# Tuning a minibinder against a bacterial four helix bundle protein

Our starting design is an 89-residue helical minibinder, rich in acidic side chains, that cannot be placed on its target with any confidence. The target is a four helix bundle protein from bacteria.

Target sequence: MPESVENLRIWQEGMQLAKDIYRASSSWPKEEVYGLTTQVRRAVVSIPANLAEGVGRGTAAELSRYSRIALGSAYELGTLLRLARDFGYLAHANFEELNVRVSSLAKQISAFISYQEGRK

Starting design: DDEEDEALIFAFGTELVEALEDKLAPYPGDPDAYRAIIEQIDTESVKNMVEAYRDFLDFFGDAFDDDERDYYRTVLAILEDVYEERRAQ

This is the structural model for those sequences.
């Protein structure tokens, strides 16, 4: 069980990704404010929020459960970013950079879950 | 300890911001509507929302454009006004 979620690299990367997603989506068409922009922003915030919730619950089982929710949000975010690229809101180079980070984060969260489930 | 509290505050705070934003969404650019909605919320929830919007702006504020930042500041100001008025009673 980690002593603090702030010492988790996956949480740190999730927090930075959230800020960068907010910045990147700030220029998207205002027609998307209650559409794709909101969905992307909620998905990325859900990643560090669920990791923090899992740590706060205080058991390895709960940490694994909430980390699985965070992993699902990472997959959702990947899909939403592809939609943003396909609609022309996210330039190809910016999409590739964000997609690499989301994919890497998802792999790290998956490894973290396997580690926690092995501890039981 | 402070590190665990910060992460939990972030998680709780973003939920509160999202909940209020869902209520305000039908009334874009209407501060009178925002105030009317906020005045229906219990005092403890308003206090928690003040703290949540302060933390939200502190973390995301430099990522917003000016109009988006001004929007969140307006909602925060209304929350603060409602809370202070209730405390004075």
């Amino acid at each position: 069980m980690p002593e603090s979620v702030e010492n988790l690299r996956i949480w740190q990367e999730g927090m930075q990704l959230a800020k960068d997603i907010y910045r990147a989506s700030s220029s998207w068409p205002k027609e998307e404010v209650y559409g794709l922009t909101t969905q992307v922003r909620r998905a990325v915030v859900s990643i560090p929020a669920n990791l923090a919730e899992g740590v706060g619950r205080g058991t390895a089982a709960e940490l694994s459960r909430y980390s699985r929710i965070a992993l699902g949000s990472a997959y959702e975010l990947g899909t939403l970013l592809r939609l943003a690229r396909d609609f022309g809101y996210l330039a190809h180079a910016n999409f590739e950079e964000l997609n690499v980070r989301v994919s890497s984060l998802a792999k790290q969260i998956s490894a973290f879950i396997s580690y926690q489930e092995g501890r039981k | 300890d402070d590190e665990e509290d910060e992460a939990l505050i972030f998680a709780f705070g973003t939920e509160l911001v999202e909940a209020l934003e869902d209520k305000l969404a039908p009334y874009p650019g209407d501060p009178d509507a925002y105030r009317a909605i906020i005045e229906q919320i219990d005092t403890e929830s308003v206090k928690n929302m003040v703290e949540a919007y302060r933390d939200f702006l502190d973390f995301f504020g430099d990522a917003f454009d000016d109009d988006e930042r001004d929007y969140y500041r307006t909602v925060l100001a209304i929350l603060e006004d409602v809370y202070e008025e209730r405390r004075a009673q």

Every structure and binding effect here is computed, not measured. Each round mutates the best design so far, the parent sequence, and only a predicted improvement is carried forward.

## Round 1: Leu8His

Leu8His is predicted to be equivalent to the parent sequence. With either side chain at this helix 1 position, the binder's placement stays too uncertain to interpret.

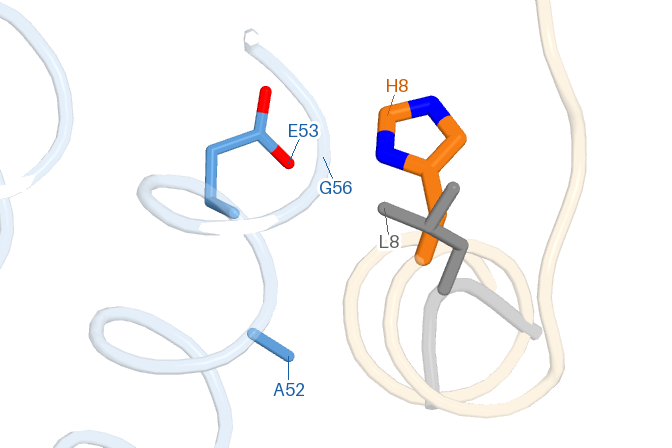
Leu8His near target Ala52, Glu53 and Gly56, with the old side chain gray, the new one orange and target residues blue. These views use one predicted model apiece and draw its polar contacts as dashes; the description keeps to bonds found in a majority of the models.

## Round 2: Glu3Leu

If Glu3Leu goes ahead, the parent sequence is expected to be matched as a binder. The leucine, early in helix 1, rests against the target's Leu8, but brings no clear benefit.

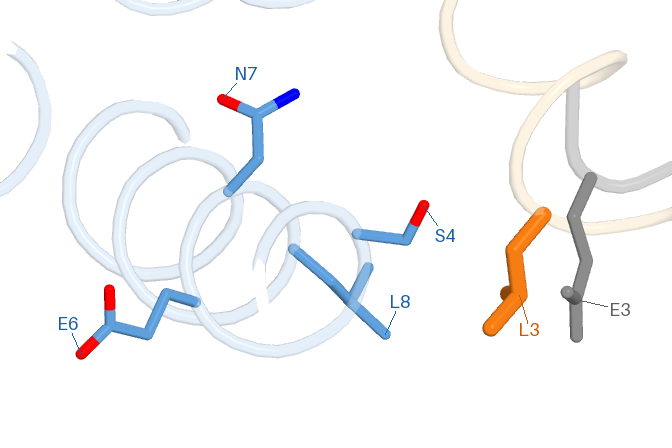
Glu3Leu near target Ser4, Glu6 and Leu8.

## Round 3: Glu15Arg

Following Glu15Arg, the binder is predicted to bind more tightly. Unlike its parent, it settles into a defined pose, with Arg15 on helix 1 forming a salt bridge to target Glu53. Reversing the charge probably turns repulsion into attraction. The mutation is kept.

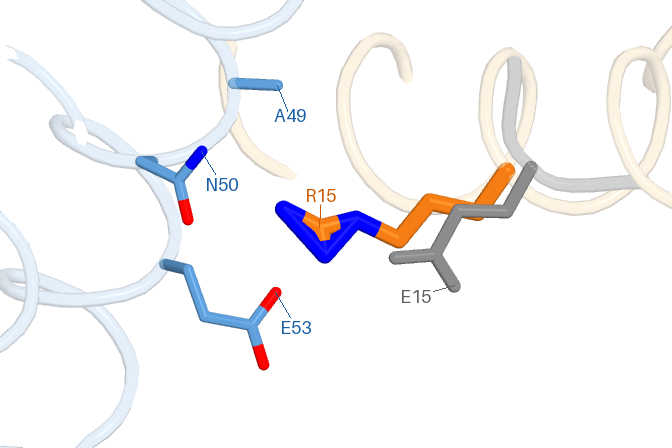
Glu15Arg with target Ala49, Asn50 and Glu53.

## Round 4: Glu18Phe

The binder with Glu18Phe is a stronger predicted hit than the parent sequence. On helix 1, Glu18 lies against target Arg42. Phenylalanine preserves that contact, adds a backbone hydrogen bond to Arg42 and reaches target Val45, a nonpolar surface that likely suits a ring better than a carboxylate. Binder Glu21 also gains a salt bridge to Arg42. Phe18 stays.

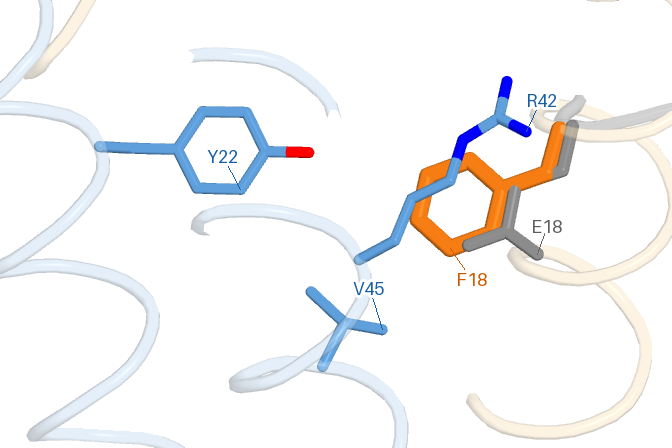
Glu18Phe with target Tyr22, Arg42 and Val45.

## Round 5: Arg15Pro

Against the parent sequence, Arg15Pro is computed to be weaker. The salt bridge to target Glu53 disappears, and proline finds no lasting partner. Binder Glu4, Leu8 and Ala11 lose contacts too, while Phe10 picks up target Ala49, suggesting that proline disturbs helix 1.

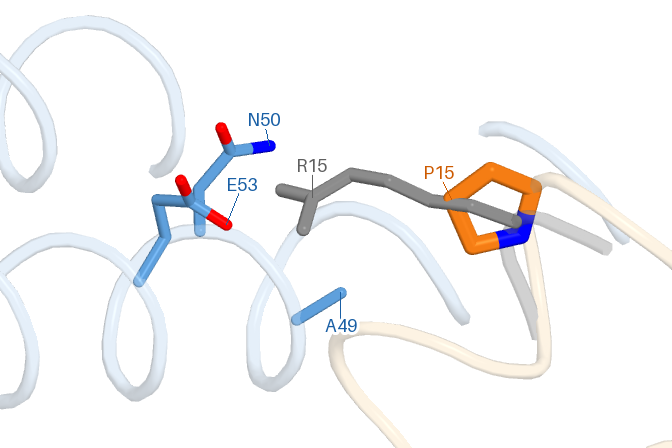
Arg15Pro with target Ala49, Asn50 and Glu53.

## Round 6: Arg15Trp and Phe60Val

If Arg15Trp and Phe60Val go ahead, the parent sequence is predicted to be the better binder by far. In the parent, Arg15 pairs with target Glu53, and Phe60 on helix 3 nestles against target Ala18, Lys19 and Tyr22. Without that charge and that ring, no reliable pose remains. Either mutation, or both, could be responsible.

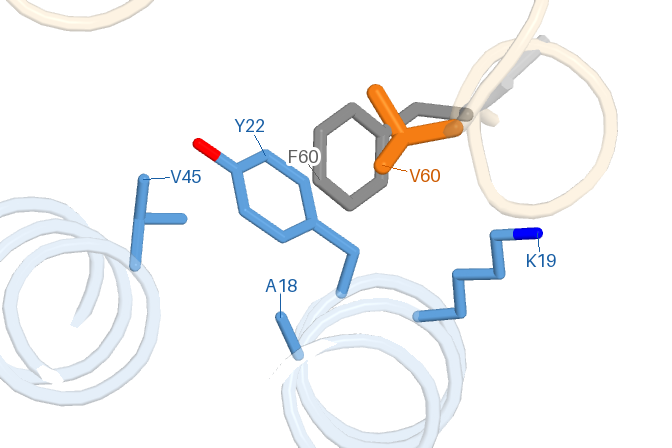
Phe60Val with target Ala18, Lys19, Tyr22 and Val45.

## Round 7: Asp22Ala and Glu68Tyr

Following Asp22Ala and Glu68Tyr, the binder is expected to bind far less tightly. Asp22 on helix 1 normally pairs with target Arg42, and Glu68 on helix 4 pairs with target Arg41 while hydrogen bonding to Ser26. The mutant's placement is uncertain, plausibly because these acids help anchor it, though their effects cannot be separated.

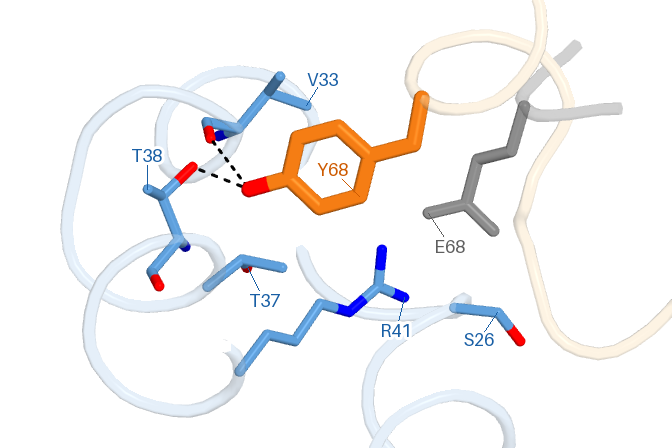
Glu68Tyr with target Ser26, Thr37 and Arg41.

## Round 8: Asp22Gln

With Asp22Gln, the binder is a weaker predicted hit than its parent. Neutral glutamine only grazes target Arg42, where aspartate forms a salt bridge, and binder Glu21 loses its bridge as well. Polarity alone seems a poor substitute for negative charge here.

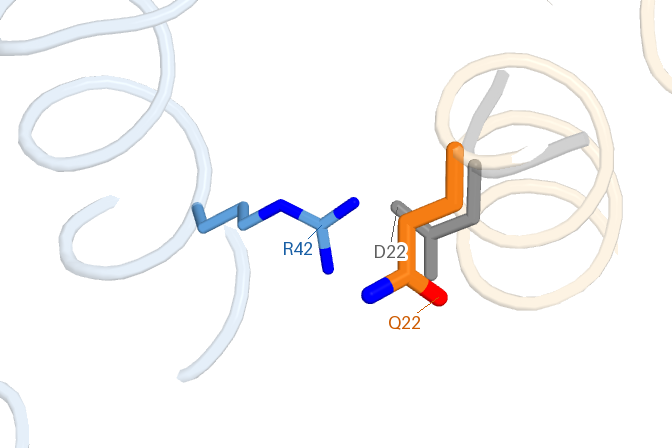
Asp22Gln with target Arg42.

## Round 9: Phe12Arg

Phe12Arg is modelled as stronger than the parent sequence. Phe12 on helix 1 has no consistent partner, whereas arginine joins binder Arg15 in pairing with target Glu53. Binder Leu8 shifts from target Gly56 to Glu53. The attraction apparently outweighs the like charge of nearby target Arg57 and the contacts that binder Glu4 and Phe10 give up. Arg12 is carried forward.

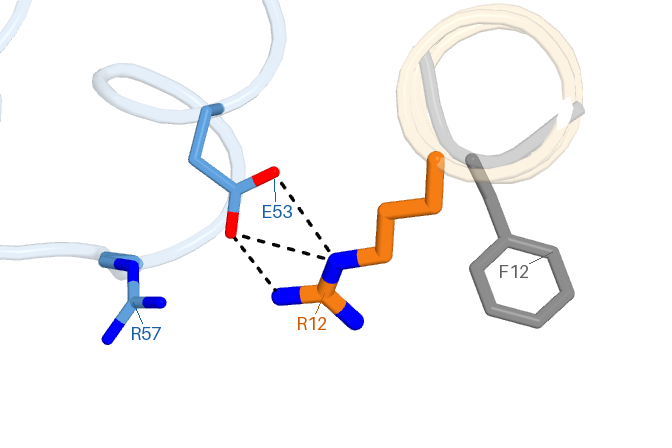
Phe12Arg with target Glu53 and Arg57.

## Round 10: Phe10Ile

If Phe10Ile goes in, the parent sequence is predicted to be much the better binder. Both side chains touch target Met15 from helix 1. Elsewhere, binder Asp62 loses its salt bridge to target Lys19, and binder Pro28 meets target Tyr34. These changes do not readily explain so large a drop, though beta-branched isoleucine may fit less well than a flat ring.

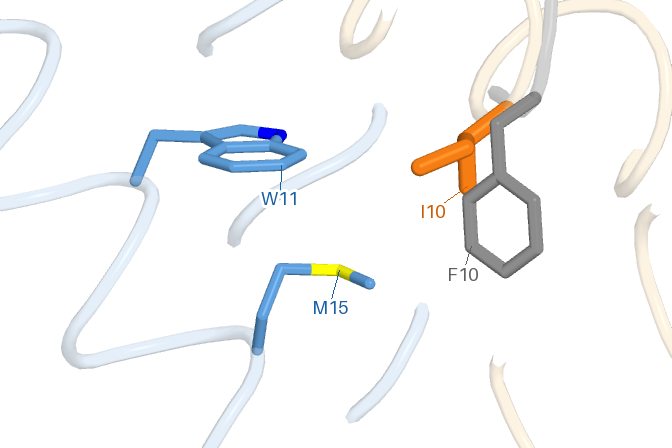
Phe10Ile with target Trp11 and Met15.

## Round 11: Asp1Ser

Following Asp1Ser, the binder is expected to bind about as tightly as its parent. Neither residue at this tip of the chain stays in touch with the target.

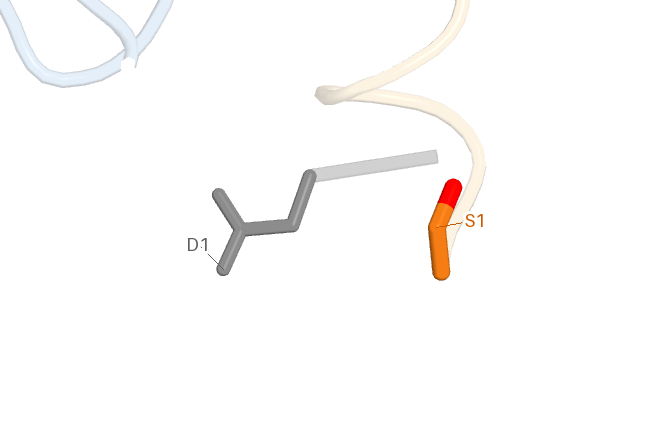
Asp1Ser, with the old binder overlaid on the new pose and no target residue near enough to draw.

## Round 12: Glu4Ser

The Glu4Ser binder is predicted to be a comparable hit to the parent sequence. Early in helix 1, glutamate skims target Ser4 and Val55, while serine skims target Glu3 and Ser4. Little seems to depend on either.

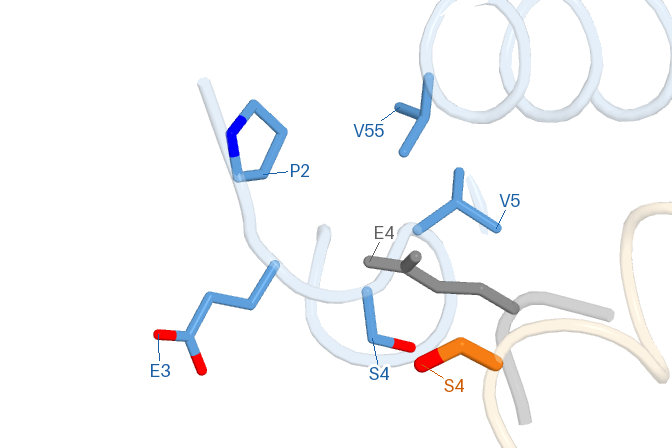
Glu4Ser near target Glu3, Ser4 and Val55.

## Round 13: Glu4His and Ala7Ile

Glu4His with Ala7Ile is computed to be far weaker than the parent sequence. His4 sits more firmly against target Val55, and Ile7 meets target Trp11, as alanine does. The contacts offer no clear cause. Isoleucine may crowd the tryptophan, but neither mutation is tested alone.

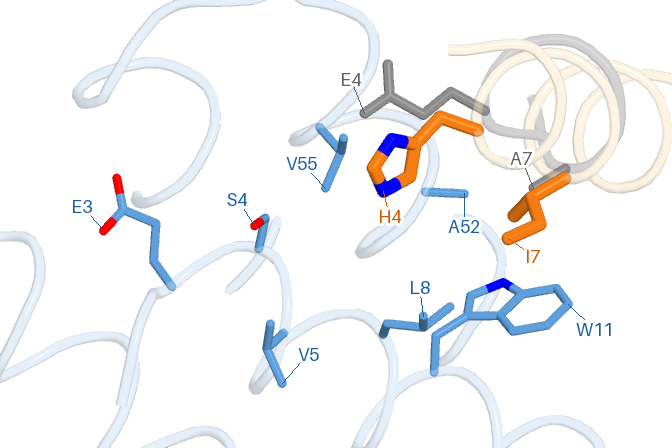
Glu4His and Ala7Ile with target Ser4, Trp11 and Val55.

## Round 14: Phe60Leu and Asp62Thr

If Phe60Leu and Asp62Thr go ahead, the parent sequence is expected to remain the better binder. On helix 3, Phe60 spans target Ala18, Lys19, Tyr22 and Val45, but leucine reaches only Tyr22. Threonine trades Asp62's salt bridges with target Lys19 and Arg23 for a faint touch on Arg23, and binder Phe59 and Ala63 change partners. Lost bulk and lost charge could both contribute.

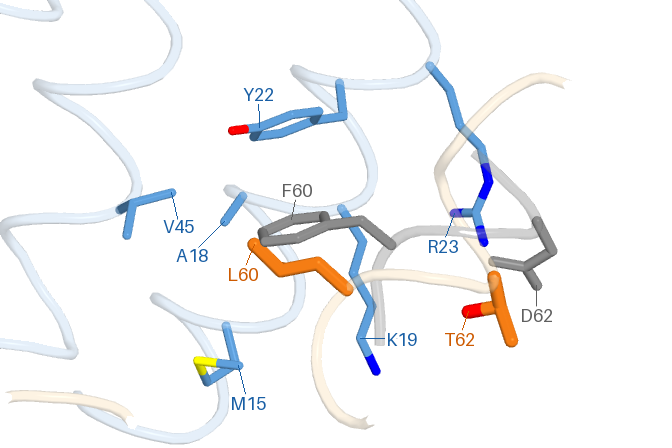
Phe60Leu and Asp62Thr with target Ala18, Lys19, Tyr22 and Arg23.

## Round 15: Phe64Leu and Asp65Ser

Following Phe64Leu and Asp65Ser, the binder is predicted to hold the target more tightly. Both sit in the loop after helix 3. Before and after, residue 64 leans on target Tyr22 and residue 65 brushes target Ser26, so the contacts leave the gain unexplained. The pair is kept together.

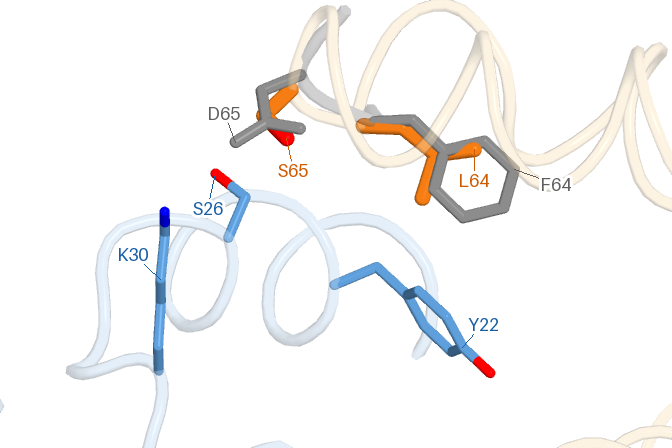
Phe64Leu and Asp65Ser with target Tyr22, Ser26 and Lys30.

## Round 16: Glu3Lys

With Glu3Lys, the binder is modelled as a comparable hit to its parent. Glu3 has no regular partner. Lysine reaches target Glu6 but forms no salt bridge, despite their opposite charges.

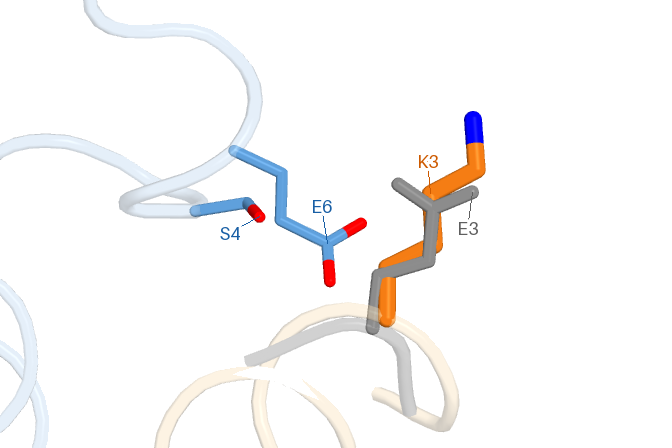
Glu3Lys near target Ser4 and Glu6.

## Round 17: Phe56Trp

Compared with the parent sequence, Phe56Trp is predicted to be weaker. Either ring meets target Tyr22 from helix 3, so the contacts do not show why. The larger indole may be harder to accommodate.

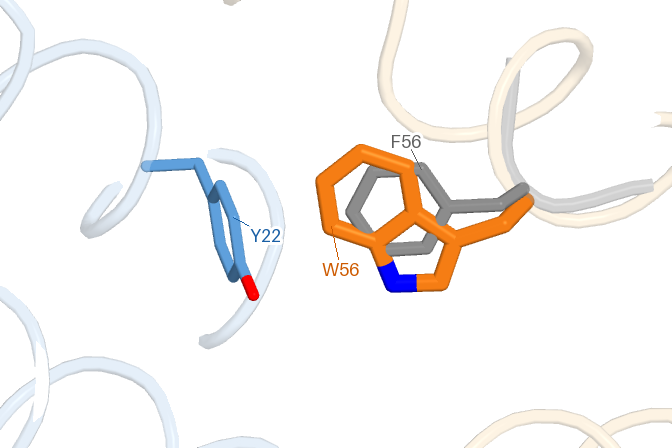
Phe56Trp with target Tyr22.

## Round 18: Glu3Asp and Tyr34Gln

If Glu3Asp and Tyr34Gln go in, the result is expected to match the parent sequence. Binder position 34, on helix 2, engages the target in neither form. Asp3 approaches the like-charged target Glu6, and binder Glu21 loses its salt bridge to target Arg42, at no evident net cost.

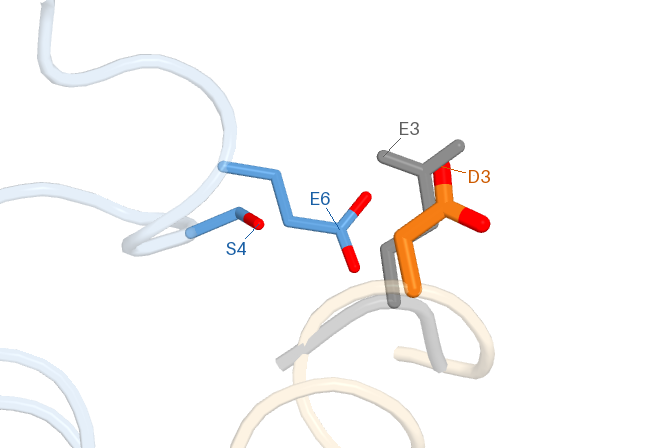
Glu3Asp near target Ser4 and Glu6.

## The best design

The round 15 design ranks highest, carrying Phe12Arg, Glu15Arg, Glu18Phe, Phe64Leu and Asp65Ser. It is predicted to bind far better than the start, through a confidently modelled interface.

Final sequence: DDEEDEALIFARGTRLVFALEDKLAPYPGDPDAYRAIIEQIDTESVKNMVEAYRDFLDFFGDALSDDERDYYRTVLAILEDVYEERRAQ

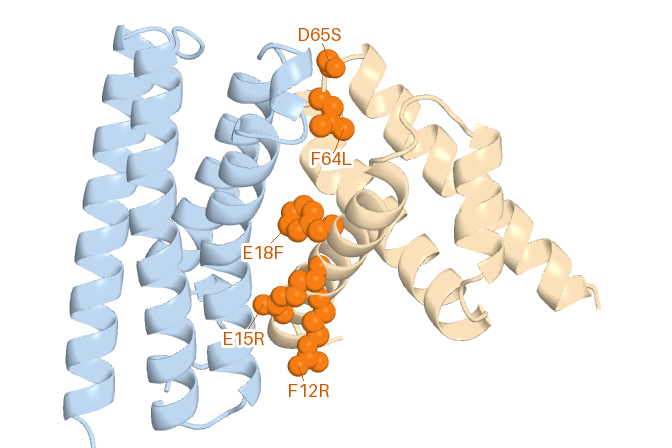
The final complex, with the target pale blue, the binder pale orange and side chains that differ from the start as orange spheres.

## What this target wants

The predictions favor charges matched to each patch of the target: binder arginines at 12 and 15 for target Glu53, and binder acids at 22 for Arg42, at 62 for Lys19 and Arg23, and at 68 for Arg41. The evidence for 62 and 68 is less direct, since each changes only alongside another mutation.

They also favor well-fitted nonpolar side chains: binder Phe10 on target Met15, Phe18 on Arg42 and Val45, and Phe56 and probably Phe60 around Tyr22. Small binder Ala7 appears to suit target Trp11, and the loop does better with Leu64 and Ser65 together.

The changes to avoid are proline at binder position 15, neutralizing Asp22, isoleucine at 10 and tryptophan at 56. The last two show that keeping a contact does not guarantee keeping predicted affinity. Binder positions 1 and 3 tolerate every substitution tried, but offer no gain.